The target is a MoaD/ThiS family protein from Natrarchaeobius, or possibly one domain of it. Its site is a strongly acidic surface of helices and loops, and the binder is a 94-residue minibinder.

Target sequence: MTVEIRVFGPFRDVVGRKHVTWPVTRGMTVDDLLTELVERHPAVEHYLYDDDELVHRIAITKNKAHIGQLEGVDTVIEDGDTIRIAPPVSGGGSADYQPTEFGR

Starting binder: SKKEVEIVEKAAKEGKMTPKHEALLAKLLRKVIRRALRKTRGVKDKDKKRAIAKEVAREIFKYKGIVEQLGTQPAPSRPVEIIARRLRKLGLIQ

Predicted structure:
Amino acid sequence: MTVEIRVFGPFRDVVGRKHVTWPVTRGMTVDDLLTELVERHPAVEHYLYDDDELVHRIAITKNKAHIGQLEGVDTVIEDGDTIRIAPPVSGGGSADYQPTEFGR
Amino acid sequence: SKKEVEIVEKAAKEGKMTPKHEALLAKLLRKVIRRALRKTRGVKDKDKKRAIAKEVAREIFKYKGIVEQLGTQPAPSRPVEIIARRLRKLGLIQ
């Protein structure tokens, strides 16, 4: 079973690719996936977590649904899912996250 | 946080754990586990690793009985199911 992880902004810089195929197992959650991503790419931790808590404004989607509309980090990942991870939106240049690179 | 810990501990002591309390407990325990993973990454010194493991075990021990009890119920809440599975995999609960 596999999923596609699409990373944006600083996450892309650390991972070195826009898209990564990732092996997953039955019952694996978003939290498990983020844990594995940090194990493979330790520098990702700096952008994902503050005081060992997920940064509130990190945008994580499962198949275009924000995980906050699902079960948060407890959301189950399924075979063939697309998981997108994007940085917080800056207040200085935009009110909302601009999906131009996110959706492309 | 200290407030979140107090809320969970009070609810557990009074036998009033709601799904929101269970989610909060799972959040607190995920944070403890994540800190341990961060602190042990790349650490080769056995004494340093053991000291970190003892600290983590001590923090989880406060909730061990609660998690075990909740996780053995028929159809445990989703956050409890997930955190109990992870704690068993780490050998921290039965």
């Amino acid at each position: 079973m596999t999923v596609e992880i699409r990373v944006f902004g600083p996450f892309r810089d650390v991972v070195g690719r826009k898209h990564v195929t990732w092996p997953v197992t039955r019952g694996m959650t978003v939290d498990d996936l983020l844990t594995e991503l940090v194990e493979r790419h330790p520098a990702v931790e700096h952008y994902l977590y503050d005081d060992d808590e997920l940064v509130h404004r990190i945008a994580i989607t499962k198949n275009k649904a924000h995980i906050g509309q699902l079960e948060g980090v407890d959301t189950v990942i399924e075979d063939g899912d697309t998981i997108r991870i994007a940085p917080p939106v800056s207040g200085g240049g935009s009110a909302d996250y601009q999906p131009t690179e996110f959706g492309r | 946080s200290k407030k979140e810990v107090e809320i969970v501990e009070k609810a557990a002591k009074e036998g009033k754990m709601t799904p929101k309390h269970e989610a909060l407990l799972a959040k607190l325990l995920r944070k403890v586990i994540r800190r341990a993973l961060r602190k042990t990454r790349g650490v080769k010194d056995k004494d340093k690793k053991r000291a970190i493991a003892k600290e983590v075990a001590r923090e989880i021990f406060k909730y061990k009985g609660i998690v075990e009890q909740l996780g053995t119920q028929p159809a445990p809440s989703r956050p409890v199911e997930i955190i109990a599975r992870r704690l068993r995999k780490l050998g921290l609960i039965q």

The binder's second helix faces target Asp31, Glu45, the Asp51–Glu53 loop and Asp74, while its fifth helix lies near Asp31, Asp32 and Asp74. All structures and binding outcomes here are computed from predicted interfaces, not measured. Each candidate alters the parent, the best design so far; substituted residues are the binder's, and their contact partners are the target's.

The first candidate has asparagine in place of Arg30, which packs on target Val73 and forms a salt bridge with Asp74, and histidine in place of Arg85, which grazes Gly27 and Thr29. Computed binding drops sharply, and no reliable pose emerges. Losing two positive charges beside an acidic surface may be responsible.

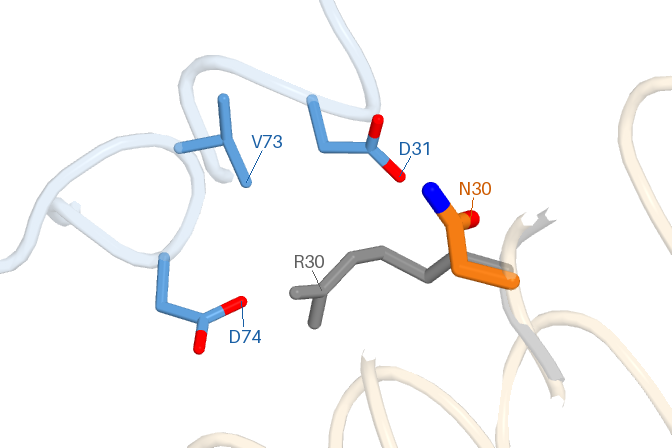
Asparagine in place of Arg30, overlaid on the parent's pose, with the old side chain gray, the new one orange, and target Asp31, Val73 and Asp74 blue. The close-ups each come from a single predicted structure, whose polar contacts are dashed; the text follows the consensus of the predictions, so the two can differ.

Next come lysine in place of Arg35, leucine in place of Ile82 and glutamate in place of Arg86. The originals touch, respectively, target Asp52, Thr29 and Asp74, and the Asp31/Asp32 pair. This candidate is far inferior by the score and cannot be placed confidently. Charge reversal beside two aspartates is the likeliest cause, though it is not tested alone.

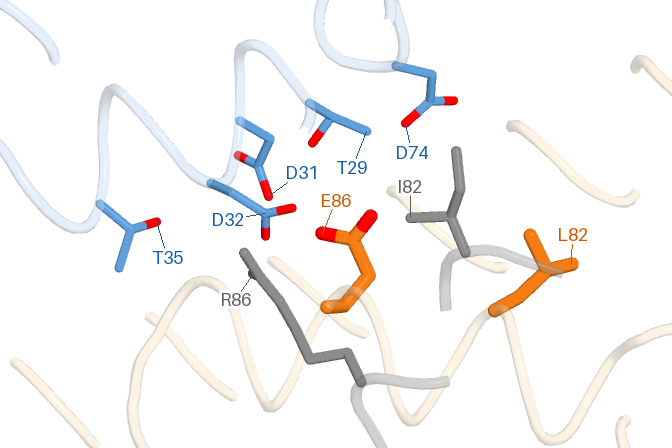
Glutamate in place of Arg86 and leucine in place of Ile82, overlaid on the parent's pose near target Thr29, Asp31, Asp32 and Asp74.

Another candidate carries glutamine in place of Arg38, which rests on target Glu45 and pairs with Asp52, and alanine in place of Arg86, the partner of Asp31 and Asp32. The combination is predicted to impair binding severely. Its pose is uncertain, plausibly because neither neutral replacement can form salt bridges.

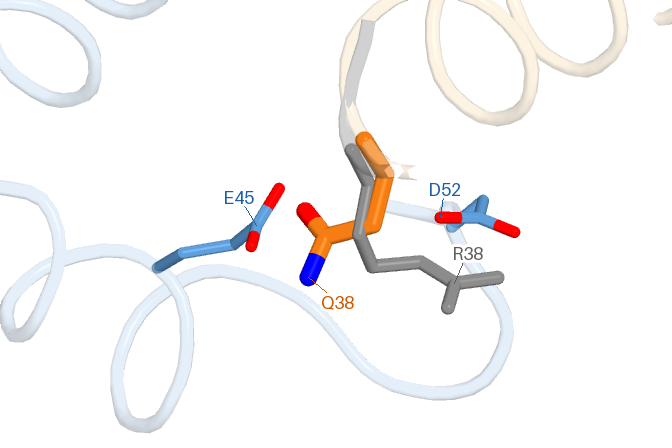
Glutamine in place of Arg38, overlaid on the parent's pose beside target Glu45 and Asp52.

Asparagine in place of Arg30, the partner of target Asp74, returns alongside arginine in place of Lys31, which bridges to Asp51 and Glu53. Computed binding falls steeply, with no dependable pose. Position 31 keeps its charge, so suspicion falls on the lost Arg30 salt bridge.

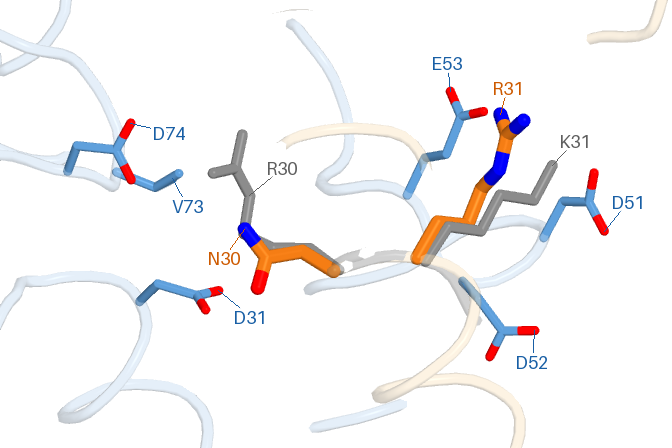
Arginine in place of Lys31 and asparagine in place of Arg30, overlaid on the parent's pose near target Asp51, Asp52, Glu53 and Asp74.

Lysine in place of Arg86 alters the side chain that pairs with target Asp31 and Asp32. The substitution is predicted to improve binding, and this becomes the parent. Lysine keeps both salt bridges, while binder Arg78 loses its bridge to target Glu71. The compact amine may fit the aspartates better, but the contacts do not explain the gain.

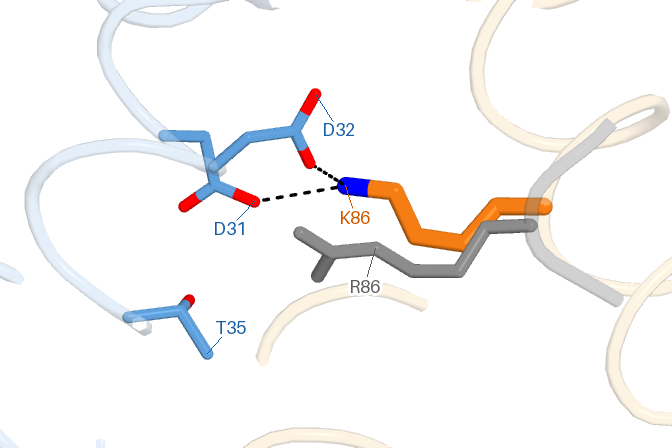
Lysine in place of Arg86, with target Asp31, Asp32 and Thr35.

Glutamine in place of Arg38 now appears alone, at the position touching target Glu45 and Asp52. The result is far inferior by the score and lacks a trustworthy pose. Glutamine is shorter and uncharged, which suggests that arginine's reach, charge or both are needed between these acids.

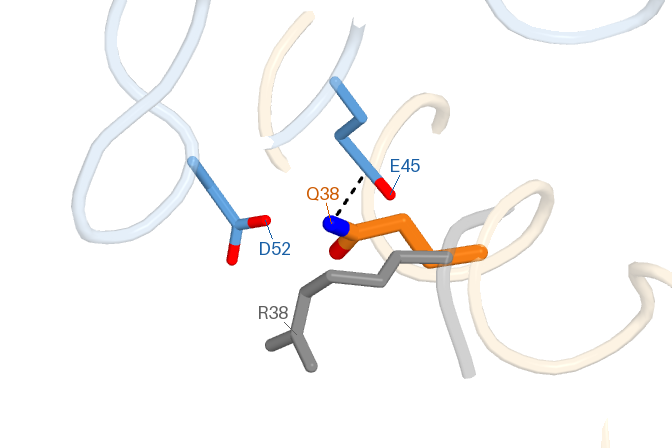
Glutamine in place of Arg38, with target Glu45 and Asp52.

The next candidate combines arginine in place of Lys31, proline in place of Arg78 and arginine in place of Lys89. Lys31 lies along target Asp51–Glu53, Arg78 only brushes Glu71 and Val76, and Lys89 has no lasting contact. Computed binding goes down. Arg31 adds a hydrogen bond to the Asp51 backbone, Pro78 finds no steady partner, and Arg89 skims Asp32. These contacts give no clear reason for the decline.

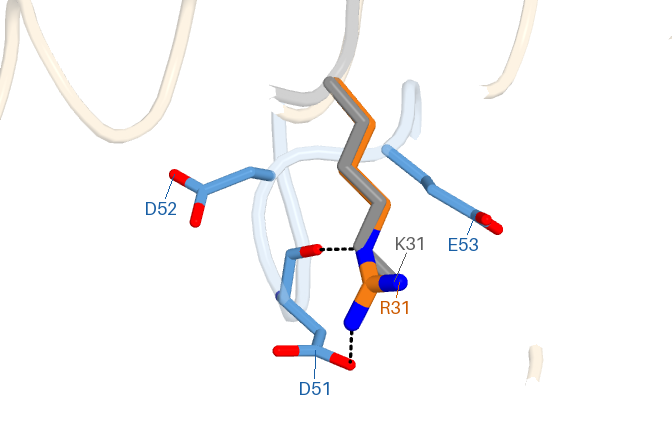
Arginine in place of Lys31, with target Asp51, Asp52 and Glu53.

Proline in place of Arg78 is then joined by asparagine in place of binder Gln73 and serine in place of Ile82. Arg78 makes only glancing contact, Gln73 has no steady partner, and Ile82 packs on target Thr29 and Asp74. This candidate is superior by the score, and all three substitutions enter the parent. Pro78 packs on Val76 and Ser82 hydrogen-bonds to Asp32, while Asn73 stays free. Binder Pro79, Arg85 and Lys86 gain contacts with target Asp74, Asp32 and Thr35, respectively. Smaller side chains may let the fifth helix settle closer, though no single substitution can be credited.

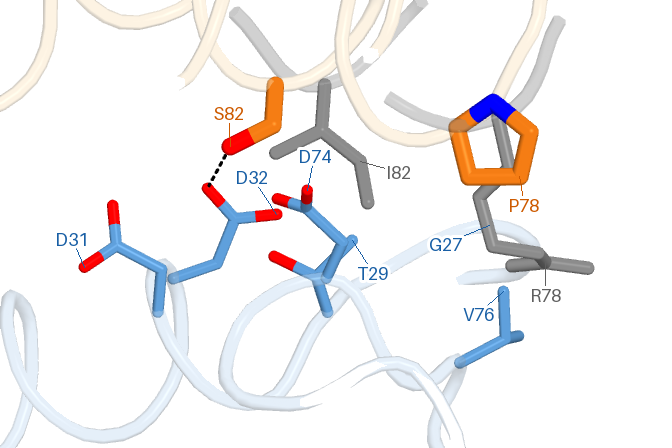
Serine in place of Ile82 and proline in place of Arg78, with the old binder overlaid on the new pose near target Thr29, Asp32, Asp74 and Val76.

Glycine in place of Arg34, which packs on target Tyr49 and Asp52, comes with arginine in place of Ser82, the hydrogen-bond partner of Asp32. Together they are predicted to impair binding greatly, leaving the pose unresolved. Glycine removes packing and may loosen the helix, while arginine may crowd the space serine fits.

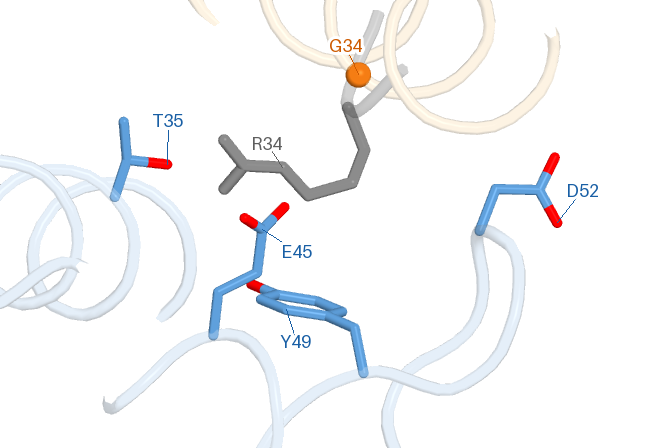
Glycine in place of Arg34, with target Thr35, Glu45, Tyr49 and Asp52.

With asparagine in place of Arg85, which now forms a salt bridge with target Asp32, computed binding goes down heavily. No convincing pose remains. A short, neutral amide probably cannot stand in for that long, charged contact.

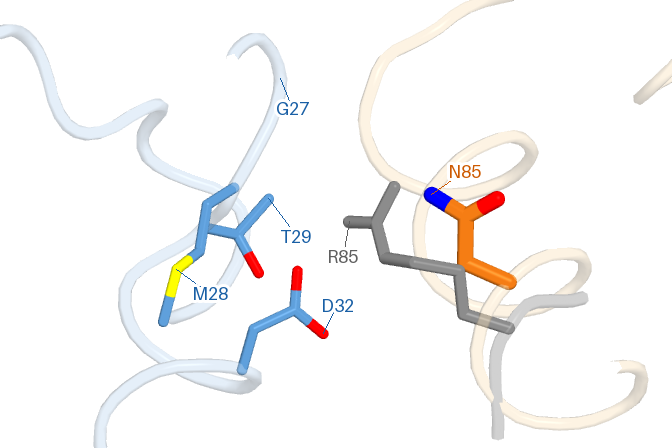
Asparagine in place of Arg85, with target Gly27, Met28, Thr29 and Asp32.

One candidate pairs glutamate in place of Leu37, which lightly touches target Thr35, with histidine in place of Lys89, now bridged to Glu39. It proves much inferior by the score. Glu37 still grazes Thr35, but His89 has no steady partner, and binder Ser82 and Lys86 lose contacts with target Asp32 and Thr35, respectively. Adding an acid and removing a positive charge probably both suit this surface poorly.

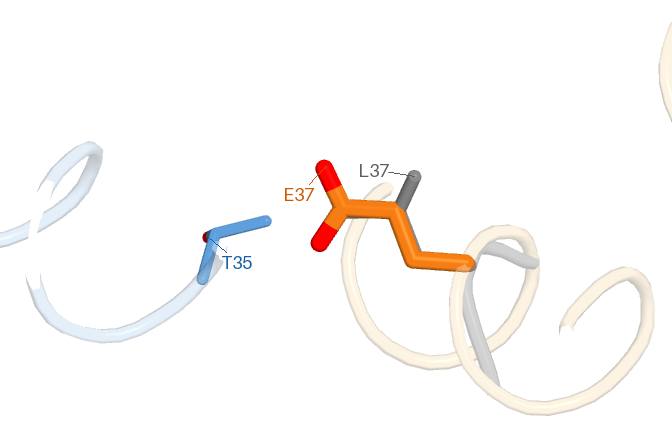
Glutamate in place of Leu37, with target Thr35.

Glutamate in place of Arg85 changes the partner of target Asp32 again. A large drop in computed binding follows, without a credible pose. Repulsion may contribute, but neutral asparagine also fares badly, so losing the arginine could be enough.

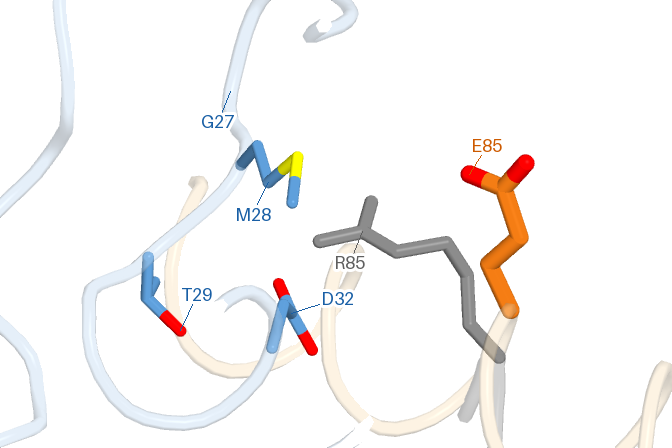
Glutamate in place of Arg85, overlaid on the parent's pose near target Gly27, Met28, Thr29 and Asp32.

Serine in place of Leu37 alters a residue that only brushes target Thr35. This is predicted to impair binding substantially. Ser37 makes no lasting contact, binder Arg35 and Lys89 lose their bridges to target Asp52 and Glu39, and Lys86 leaves Thr35. Since both polar replacements accompany losses elsewhere, leucine may support the binder's shape and so position other side chains.

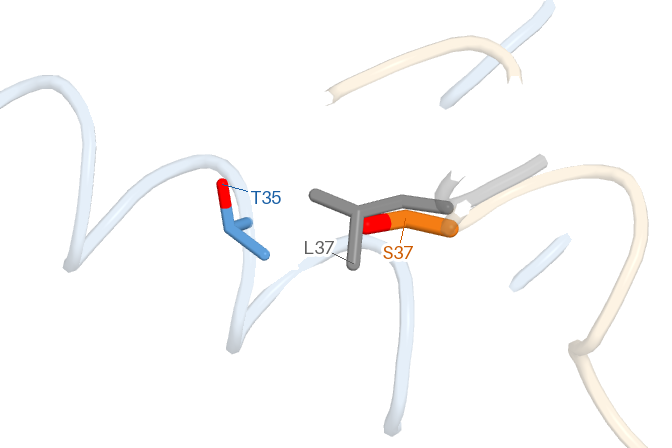
Serine in place of Leu37, with target Thr35.

Lysine in place of Arg35 is combined with phenylalanine in place of Gly71 and tyrosine in place of Pro79. Arg35 forms a salt bridge with target Asp52, Gly71 has no steady contact, and Pro79 packs on Asp74. The candidate is inferior by the score. Lys35 still touches Asp52 but without the bridge, Tyr79 packs on Asp74, and Phe71 stays free. Contacts along the fifth helix also shift, so the missing bridge is only one possible cause.

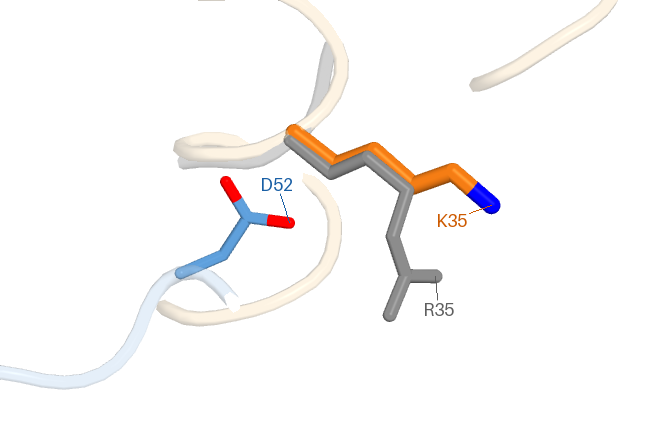
Lysine in place of Arg35, with target Asp52.

Arginine in place of Lys31, which bridges to target Asp51 and Glu53, is now paired with alanine in place of Glu81, which has no steady target contact. Computed binding goes up, and both substitutions are carried forward. Arg31 keeps the bridges and adds a hydrogen bond to the Asp51 backbone, while Ala81 stays free. The extra bond may help, as may shedding a negative charge; earlier candidates with Arg31 were inferior, so it cannot take the credit alone.

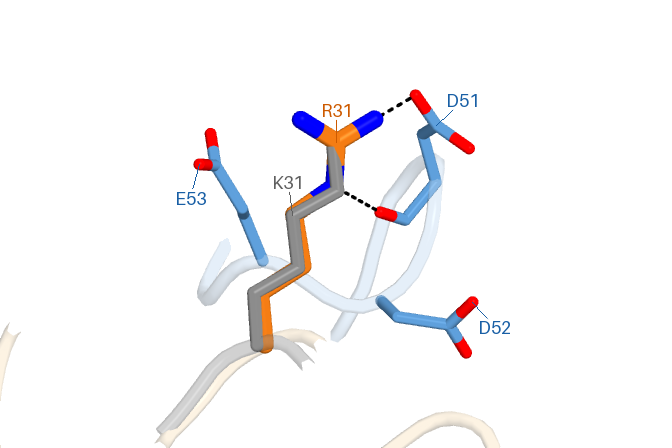
Arginine in place of Lys31, with target Asp51, Asp52 and Glu53.

Methionine in place of Arg31, which holds the target's Asp51–Glu53 loop, comes with alanine in place of Pro78, which packs on Val76. The pair is predicted to impair binding. Met31 only packs on Glu53, and Ala78 merely skims Gly27, Thr29 and Val76. Binder Arg30 and Lys86 gain contacts, while Arg85 loses a hydrogen bond to the target's Gly27 backbone. The gains apparently do not offset the lost polar bonds and packing.

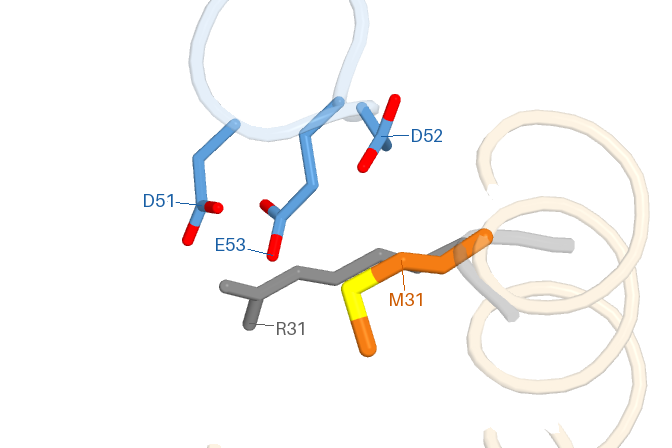
Methionine in place of Arg31, with target Asp51, Asp52 and Glu53.

The best design overall carries Arg31, Asn73, Pro78, Ala81, Ser82 and Lys86. It is far superior to the start by the score, and its interface is predicted with confidence.

Final binder: SKKEVEIVEKAAKEGKMTPKHEALLAKLLRRVIRRALRKTRGVKDKDKKRAIAKEVAREIFKYKGIVEQLGTNPAPSPPVASIARKLRKLGLIQ

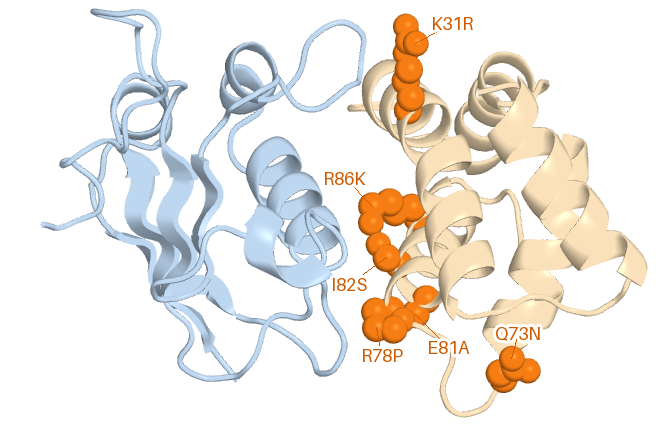
The final complex, with the target pale blue, the binder pale orange and side chains that differ from the start as orange spheres.

Against this target, the predictions favor long, positive side chains on two helices. On the binder's second helix, arginines at 31, 35 and 38 engage the target's Asp51–Glu53 loop, Arg30 pairs with Asp74, and Arg34 meets Asp31 and Tyr49; nearby Arg41 reaches Glu45. On the fifth, Arg85 pairs with target Asp32, Lys86 with Asp31 and Asp32, and Lys89 with Glu39. Single substitutions give the firmest support to Arg38, Arg85, Leu37 and lysine over arginine at 86.

The predictions also favor compact residues early in the fifth helix, though only as a group: prolines at 78 and 79 against target Val76 and Asp74, and serine at 82 beside Asp32. They weigh against neutral or acidic replacements for the key positive residues, and against polar replacements for Leu37, however little it touches the target.